# Swapping residues on a three-helix binder for an AraC effector-binding domain

The target is an AraC effector-binding domain-containing protein.

Target sequence: MNMEYEIVTLNEKIAVGVSARTNNASPDMGAVIGGLWQRFFNEGIYTAIADKANQKALGIYTDFAADEKADYTAVVACETNSAPKTGEYTVCKIPAGRYAKFVIHGDMVQAVAAAWQEIWNMNLPRTFQCDFEEYQDDRMDDAEIHIYVGLKDEE

Starting binder: MSLREIAEAYLEAMEESLKEFKKSDKASFYAAAAFATYYRAVQRTLRNNNDYDDDDDDDDDYDEFAERLEELYDEFSKAVKEKRKQ

Co-folded model of the target and the binder:
């Protein structure tokens, strides 16, 4: 049984936050990504970004060296209307294009993990340019999370 | 690094993330995000192992990792519910 998704077309988004390079085989991956979430929220970066397009936190996976097994840049960010003028924060552009949108309900650990495992087993025509998780609020159980997976242009 | 060493490192990081989650209300969301990342990493590592019948004592290390993963998730789930009841 396959999880259902909707194909959507997105305009380019600007996301501002913090980033680090990692990969899924690194024993440091969780510390790297967890550190991004800590910096973004506990060091006041989320609050300091004034030009938010919305209040939702984003977990972004972008700039893959090849595929999901290679190095990528993890970004924790929020969407903004414009890029800030300073270089203090990471500015990530989520490319315009086609995405598979998955709407996930449940706890943010089990439900998100299960969703990604199914996505990895699908034969989606993925770009490996940018995938992202959009957390609709800060609930950890009974959460609603949207996962967007970048898709190549229609055949 | 061996699959065993990688799995142990992920489980240790999960334990640390859980400690941070339990300590602070301010840490709840970011610790949960880190925990979820490690949860996925352990699951993938264990999936790459060959499955054997669970009566095989030579595979006890991997069964132990799977059991520990479930225990950590249960502890996380309980902690989330406790924070909601606050």
């Amino acid at each position: 049984m396959n999880m259902e998704y909707e194909i959507v077309t997105l305009n380019e988004k600007i996301a501002v936050g913090v980033s680090a390079r990692t990969n899924n085989a690194s024993p440091d991956m969780g510390a790297v990504i967890g550190g991004l979430w800590q910096r973004f929220f506990n060091e006041g970066i989320y609050t300091a970004i004034a030009d938010k397009a919305n209040q939702k936190a984003l977990g972004i996976y972008t700039d893959f060296a090849a595929d999901e097994k290679a190095d990528y840049t993890a970004v924790v960010a929020c969407e903004t209307n414009s890029a800030p003028k300073t270089g203090e924060y990471t500015v990530c552009k989520i490319p315009a294009g086609r995405y598979a949108k998955f709407v996930i309900h449940g706890d943010m650990v089990q439900a998100v993990a299960a969703a990604w495992q199914e996505i990895w087993n699908m034969n989606l025509p993925r770009t490996f340019q940018c995938d992202f998780e959009e957390y609709q609020d800060d609930r950890m159980d009974d959460a609603e999370i949207h996962i967007y997976v970048g898709l190549k242009d229609e055949e | 690094m061996s699959l065993r060493e990688i799995a142990e490192a992920y489980l240790e990081a999960m334990e640390e993330s859980l400690k941070e989650f339990k300590k602070s209300d301010k840490a709840s969301f970011y610790a949960a995000a880190a925990f979820a990342t490690y949860y996925r990493a352990v699951q993938r590592t264990l999936r790459n192992n060959n499955d054997y019948d669970d009566d095989d004592d030579d595979d006890d290390d991997y069964d132990e990792f799977a059991e520990r993963l479930e225990e950590l998730y249960d502890e996380f789930s309980k902690a989330v519910k406790e924070k909601r009841k606050q």

Everything below is computed: a structure prediction model supplies the structures, and its view of the interface, not a laboratory assay, decides how each change is labelled.

## Helix 2 and the loop before it

The starting design serves as the first reference. The first variant is p.Ser28Asp/p.Ala41Val. Ser28, in the loop before helix 2, only grazes the target's Met140, and Ala41, in helix 2, only grazes its Met29. The pair is predicted to be neutral, so the reference stays. Asp28 still makes only slight contact with Met140, while Val41 now packs against Met29. The larger nonpolar side chain probably adds too little contact at this edge to matter.

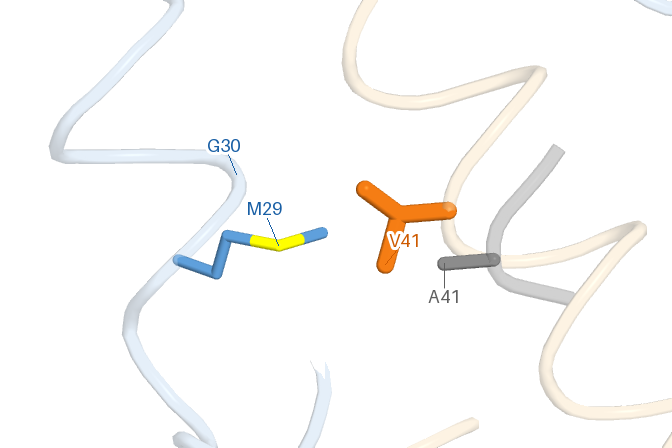
p.Ala41Val beside the target's Met29 and Gly30, with the old side chain in gray, the new one in orange and the target's residues in blue. Here and below, any dashes link polar atoms that lie close in one sampled model; some don't hold up in repeat predictions, and the text doesn't count them.

Next comes p.Ala33Asp/p.Gln43His/p.Phe76Met. Ala33 sits in helix 2 against the target's Trp37, Gln43 lightly touches Ala113 and Gln117, and Phe76 in helix 3 packs on Val109. Predicted affinity falls sharply, and the reference is kept. The model no longer settles on a way of docking, so there are no new contacts to read. One plausible contributor is Asp33, which would put a negative charge where a small nonpolar residue met an aromatic ring, but the three swaps can't be separated.

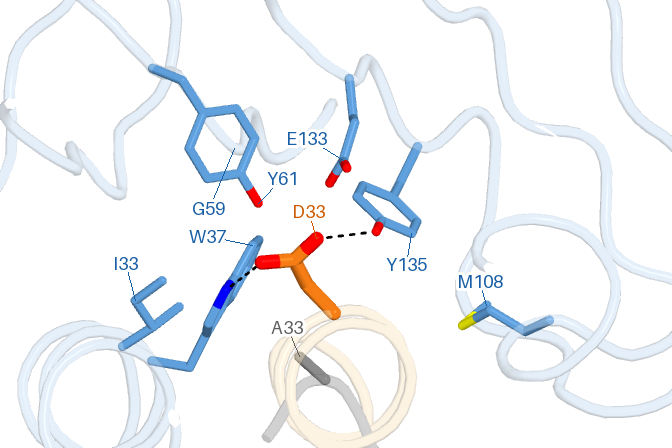
p.Ala33Asp and the target residues around it, including Trp37, Met108, Glu133 and Tyr135.

The third variant is p.Phe29Leu/p.Thr37Ser/p.Arg40Tyr, all in helix 2. Phe29 packs among the target's Trp37, Phe41, Met108, Tyr135 and Asp138. Thr37 rests on Ile33. Arg40 forms a salt bridge with Glu133, hydrogen-bonds to Tyr61 and packs on Ala113 and Trp116. The combination is predicted to be strongly deleterious and is dropped. Again no dependable docked position emerges. Replacing Arg40 with tyrosine removes the positive charge that Glu133 was paired with, and leucine lacks the aromatic ring of Phe29; either could contribute.

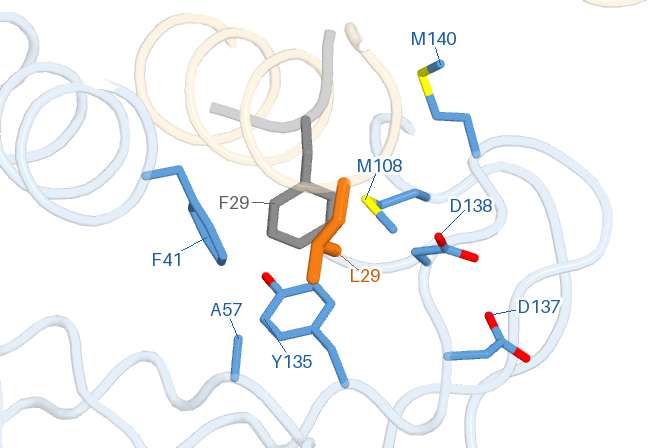
p.Phe29Leu with the target's Phe41, Met108, Tyr135, Asp138 and Met140 among its neighbours.

In p.Lys26Ala/p.Tyr38Trp/p.Phe76Lys, Lys26 lies in the loop and has no lasting contact with the target. Tyr38, in helix 2, packs on the target's Gly30 and Ala31 and hydrogen-bonds to the backbone of Ala31. Phe76 packs on Val109. This variant also takes a large predicted loss, leaving the reference unchanged. The model offers no reliable placement. Lys76 is a reasonable suspect, since it would set a charge against nonpolar Val109, though bulkier Trp38 may matter too.

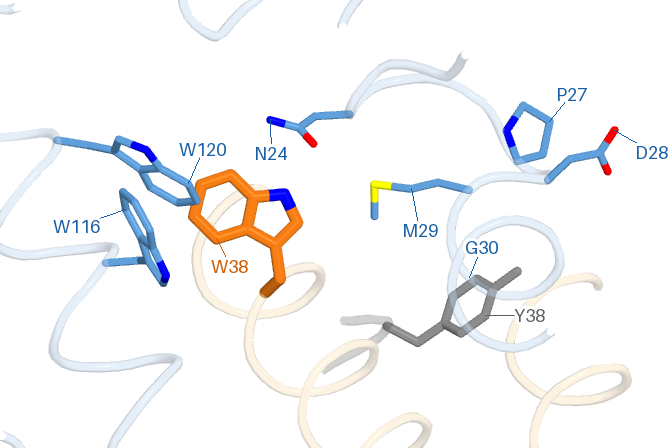
p.Tyr38Trp, with the variant laid onto the earlier design's pose, near the target's Met29, Gly30 and Trp116.

## Gly34, Pro27 and the ends of the helices

p.Ala13His/p.Ala34Asn/p.Ser77Met places one swap in each helix. Ala13 in helix 1 and Ser77 in helix 3 have no steady contact with the target, while Ala34 in helix 2 just brushes its Gly34. Predicted affinity rises by a large margin, and this variant becomes the new reference. Asn34 now packs on Gly34, and Met77 packs on Asp107 and Asp141; His13 still makes no steady contact. The likely gain is extra contact from two longer side chains, with the share of each unknown.

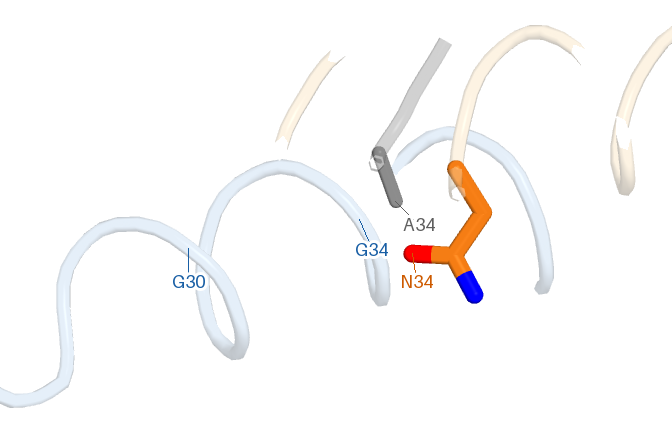
p.Ala34Asn against the target's Gly30 and Gly34.

From that reference, p.Ala32Asn/p.Asn34Gly/p.Glu70Ala changes Ala32, which packs on the target's Met108 and Met140; Asn34, which packs on its Gly34; and Glu70 in helix 3, which hydrogen-bonds to its Gln110. The result is a steep drop in predicted affinity, so the reference stands. The docking is no longer well defined. Asn32 would bring a polar group to a spot lined by two methionines, while Gly34 and Ala70 give up side chains that made contact, so any of the three may be responsible.

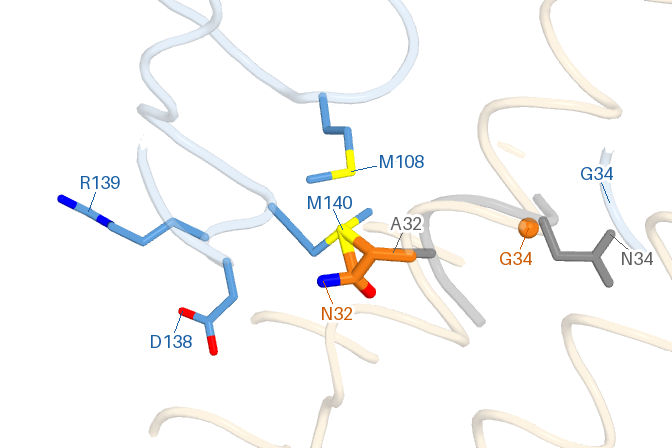
p.Ala32Asn and p.Asn34Gly near the target's Gly34, Met108 and Met140.

p.Phe21Lys/p.Arg44Gln follows. Phe21, in helix 1, packs on the target's Met140, and Arg44, in helix 2, packs on its Asn24. The variant is predicted to be strongly deleterious and isn't carried forward. Lys21 loses its hold on Met140, whereas Gln44 touches both Asn24 and Trp120. Contacts by Ala27, Tyr38 and Phe76 also disappear. A charged lysine is a poor match for nonpolar Met140, which probably explains part of the fall.

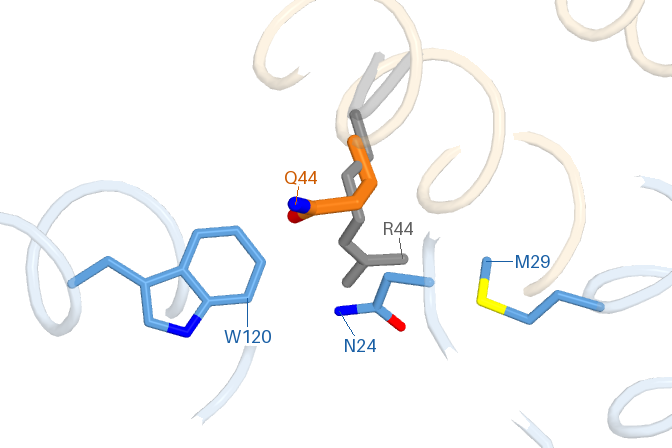
p.Arg44Gln with the target's Asn24, Met29 and Trp120.

p.Tyr10Asp/p.Phe76Val reaches the other end of the interface. Tyr10, in helix 1, packs on the target's Pro27 and hydrogen-bonds to the backbone of Ser26 and Pro27; Phe76 still packs on Val109. Predicted affinity drops heavily, and the reference remains. No trustworthy pose is left to examine. Asp10 would replace an aromatic ring with a small charged group beside proline, a likely but unproven cause given the second swap.

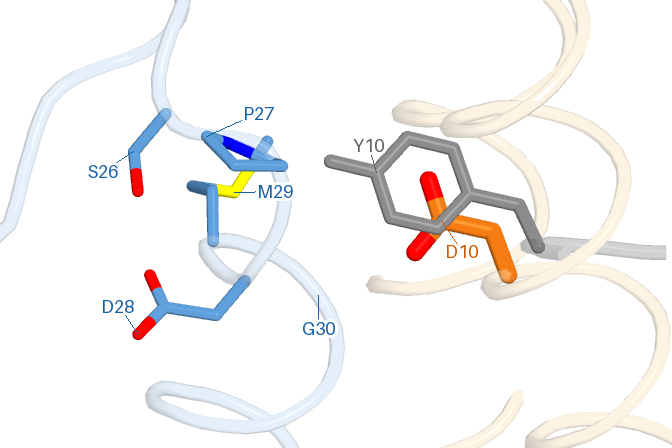
p.Tyr10Asp beside the target's Ser26, Pro27 and Met29.

In p.Asn34Thr/p.Arg47Met/p.Asn48Tyr, Asn34 packs on the target's Gly34, Arg47 hydrogen-bonds to its Gln117 and Asn121, and Asn48, further along helix 2, has no steady contact. The trio is predicted to make no real difference, and the reference is retained. Thr34 keeps its packing and gains hydrogen bonds to Gln38 and to the backbone of Gly34. Tyr48 reaches Asn24 and Ala25, but Met47 barely touches Gln117. New contacts and lost hydrogen bonds may roughly cancel.

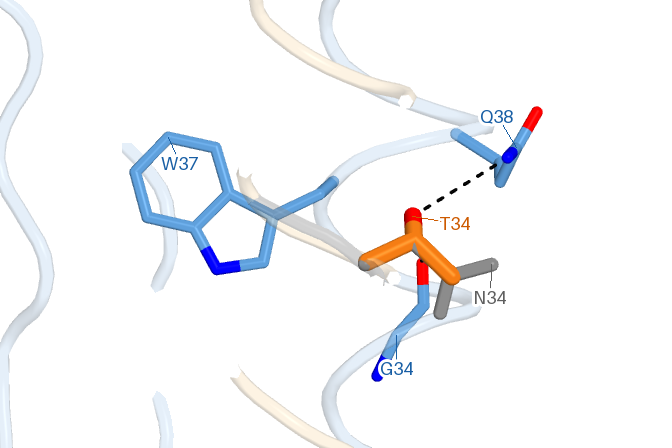
p.Asn34Thr with the target's Gly34, Trp37 and Gln38.

## Either side of helix 2, and the Asp141 corner

p.Ala36Gln/p.Tyr39Phe/p.Arg84Lys starts from Ala36, which packs on the target's Val109; Tyr39, which packs on Val109, Gln110 and Ala113 and hydrogen-bonds to Gln110; and Arg84, in helix 3, which forms salt bridges with Asp141 and Asp142. Predicted affinity falls, and the variant is set aside. Gln36 actually gains hydrogen bonds to Tyr135 and the backbone of Met108. Phe39 loses its hydrogen bond, however, and Lys84 pairs only with Asp141. The contacts don't show which change weighs most.

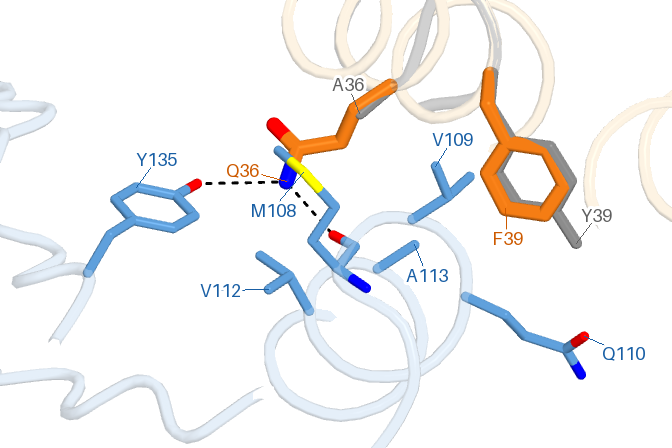
p.Ala36Gln and p.Tyr39Phe near the target's Met108, Val109, Gln110 and Tyr135.

With p.Ile6Thr/p.Tyr38Asn, the swaps touch helix 1, where Ile6 packs on the target's Pro27, and helix 2, where Tyr38 packs on Gly30 and Ala31 and hydrogen-bonds to the backbone of Ala31. The pair is predicted to be beneficial and becomes the new reference. Thr6 keeps Pro27 and Asn38 keeps only Gly30, yet nearby Tyr10 picks up Met29, His13 picks up Ala31 and Phe29 picks up Met140. Perhaps the smaller Asn38 lets its neighbours sit closer.

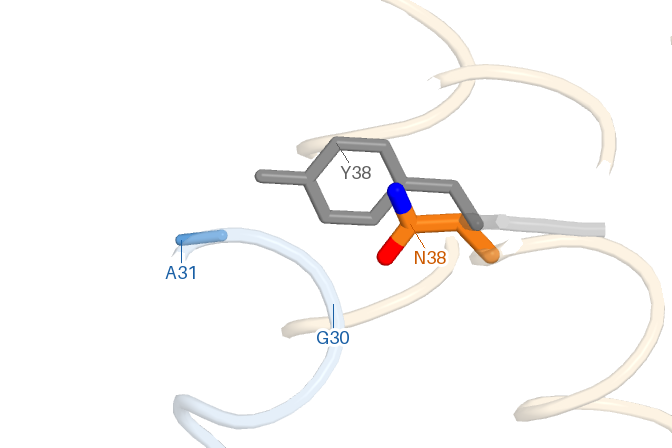
p.Tyr38Asn against the target's Gly30 and Ala31.

p.Ala27Leu/p.Arg44Thr/p.Tyr73His alters Ala27, a loop residue on the target's Met140; Arg44, which packs on Asn24 and Trp120; and Tyr73, in helix 3, which packs on Asp107, Val109 and Gln110 and hydrogen-bonds to Asp107 and Gln110. This one is predicted to be deleterious, and the reference holds. Leu27 still meets Met140, but Thr44 scarcely reaches its old partners and His73 loses the bond to Gln110. The shorter side chain at 44 is one likely cause among three.

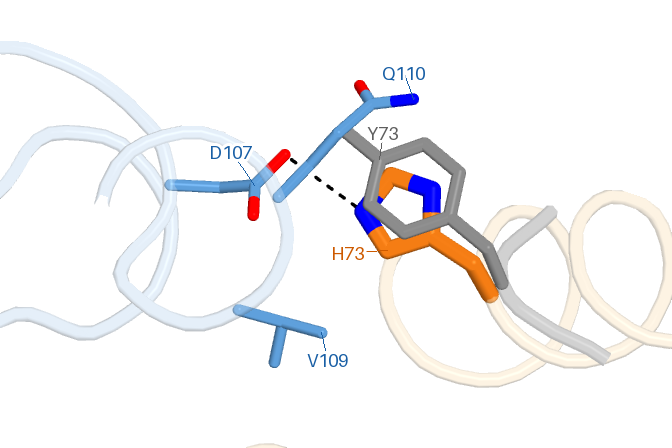
p.Tyr73His beside the target's Asp107, Val109 and Gln110.

p.Phe35Trp/p.Tyr39Met changes two helix 2 residues that meet the target's Val109; Tyr39 also packs on Gln110 and Ala113 and hydrogen-bonds to Gln110. Predicted affinity declines, so neither swap is kept. The binder docks differently: Trp35 now packs on Gly30 and Gly34 and hydrogen-bonds to the backbone of Gly30, while Met39 has no steady contact. The bulk of tryptophan may favor the shift, but the pair can't be untangled.

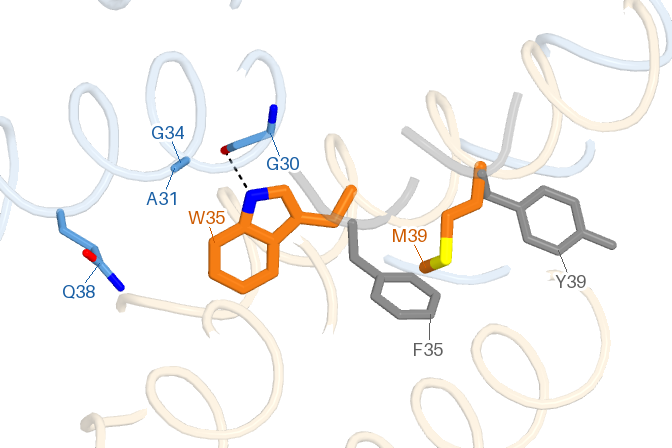
p.Phe35Trp and p.Tyr39Met, with the old binder laid onto the new pose, near the target's Gly30, Ala31, Gly34 and Gln38.

p.Phe76Met/p.Arg84His moves to helix 3, where Phe76 packs on the target's Val109 and Arg84 forms a salt bridge with Asp141. Little change is predicted, and the reference stays put. Met76 has no steady contact, Met77 lets go of Asp141, and His84 hydrogen-bonds to Asp141. That remaining polar link may soften the loss, though the contacts alone would have suggested a worse result.

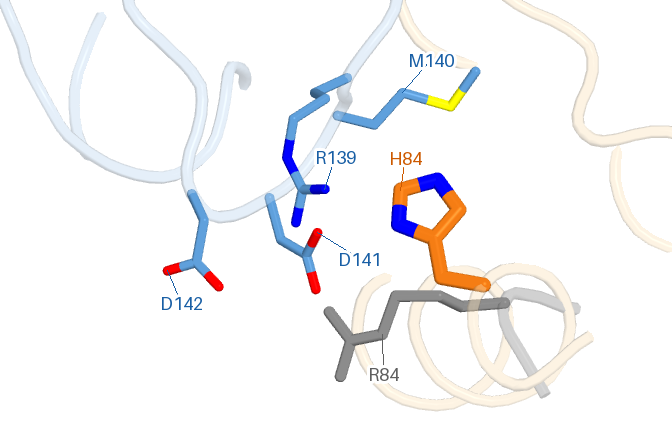
p.Arg84His near the target's Met140, Asp141 and Asp142.

## Positions 73, 39 and their neighbours

p.Ala9Ile/p.Asp51Gln/p.Tyr73Phe involves Ala9, in helix 1, which barely meets the target's Pro27; Asp51, near the end of helix 2, which has no steady contact; and Tyr73, with its packing on Asp107, Val109 and Gln110 and its hydrogen bonds to Asp107 and Gln110. Predicted affinity improves, giving a new reference. Phe73 keeps all the packing but neither hydrogen bond, and the other two positions look much as before. Keeping the aromatic ring probably matters more here than the hydroxyl, but the contacts don't explain the gain itself.

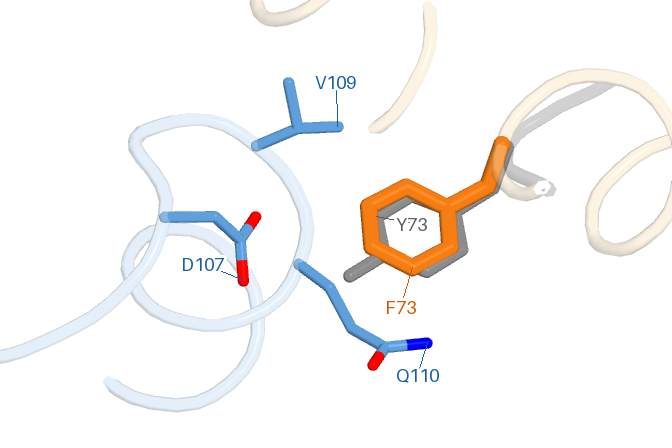
p.Tyr73Phe with the target's Asp107, Val109 and Gln110.

p.Ala32Gly/p.Tyr39Phe/p.Arg44Phe stays within helix 2. Ala32 packs on the target's Met108 and Met140, Tyr39 packs on Val109, Gln110 and Ala113 and hydrogen-bonds to Gln110, and Arg44 packs on Asn24. The predicted effect is severely deleterious, and the reference is unchanged. Gly32 makes only faint contact, and Phe39 keeps its packing without the hydrogen bond. Phe44 gains Ala25 and Trp120, so contact there isn't what is missing. Glycine both removes a nonpolar contact and makes a helix more flexible, which may be part of the reason.

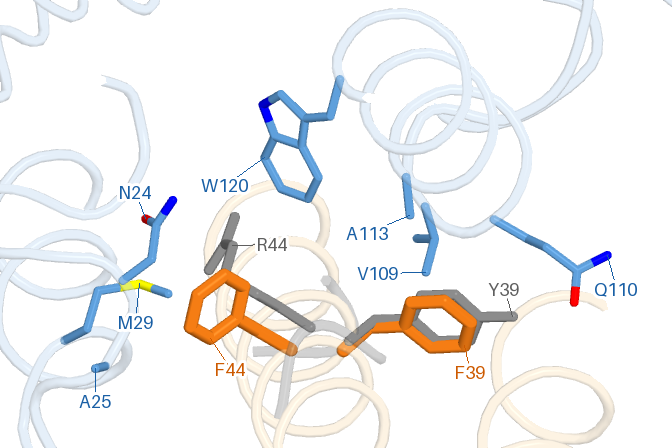
p.Tyr39Phe and p.Arg44Phe near the target's Asn24, Ala25, Trp120, Val109 and Gln110.

p.Ser24Ala/p.Tyr39Phe pairs Ser24, a loop residue without steady contact, with Tyr39, whose contacts are the same as before. Predicted affinity is essentially unchanged, and the reference stands. Phe39 keeps Val109, Gln110 and Ala113 and loses only the hydrogen bond to Gln110. Packing by the ring seems to carry most of this position's value.

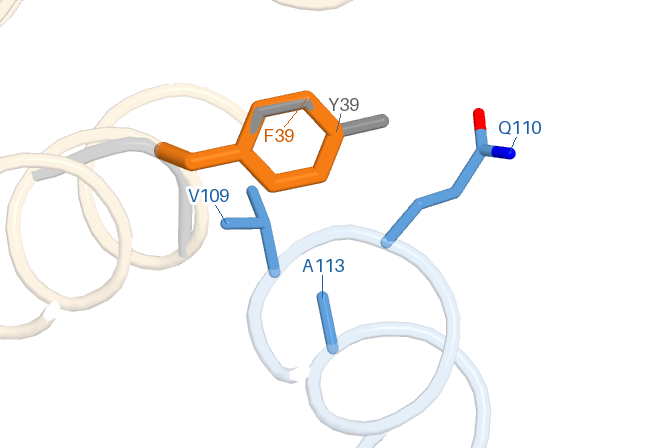
p.Tyr39Phe against the target's Val109, Gln110 and Ala113.

## The final design and what this target wants

The best design is therefore the reference set by p.Ala9Ile/p.Asp51Gln/p.Tyr73Phe, which also carries the swaps at 6, 13, 34, 38 and 77. Its predicted affinity is far better than the starting design's.

Final binder: MSLRETAEIYLEHMEESLKEFKKSDKASFYAAANFATNYRAVQRTLRNNNQYDDDDDDDDDYDEFAERLEELFDEFMKAVKEKRKQ

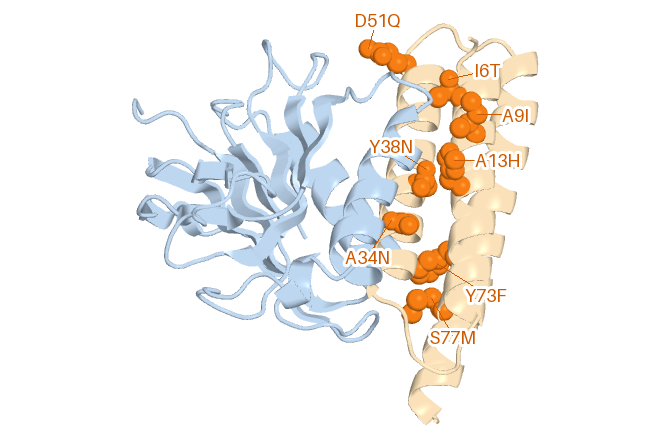
The whole final complex, with the target in pale blue, the binder in pale orange and the side chains that differ from the start as orange spheres.

The predictions favor a nonpolar, closely packed helix 2 at the center. Phe29 sits among the target's Trp37, Phe41, Met108 and Tyr135, and small Ala32 and Ala33 fit beside it. Asparagine or glycine at 32, aspartate at 33 and leucine at 29 all appear in variants with large predicted losses, though always in company. At 34, a small polar side chain suits the target's Gly34: asparagine arrives with a large gain and threonine is tolerated. At 38, compact asparagine arrives with a gain, while tryptophan appears in a failed combination.

Toward Val109 and Gln110, positions 39 and 73 favor an aromatic ring, and the hydroxyl looks dispensable at both. Position 76 is less clear: methionine is tolerated in one pairing, but lysine and valine occur only in variants that do badly.

Charge belongs at the rim. Arg40 faces Glu133 and Arg84 faces Asp141, where histidine also passes. Arg44 is best left alone, since glutamine, threonine and phenylalanine all coincide with losses. In helix 1, an aromatic Tyr10 at Pro27 and a nonpolar Phe21 at Met140 are the safer choices. Above all, the predictions advise against placing charges on the target's nonpolar surface, and against assuming that more contacts mean a better design.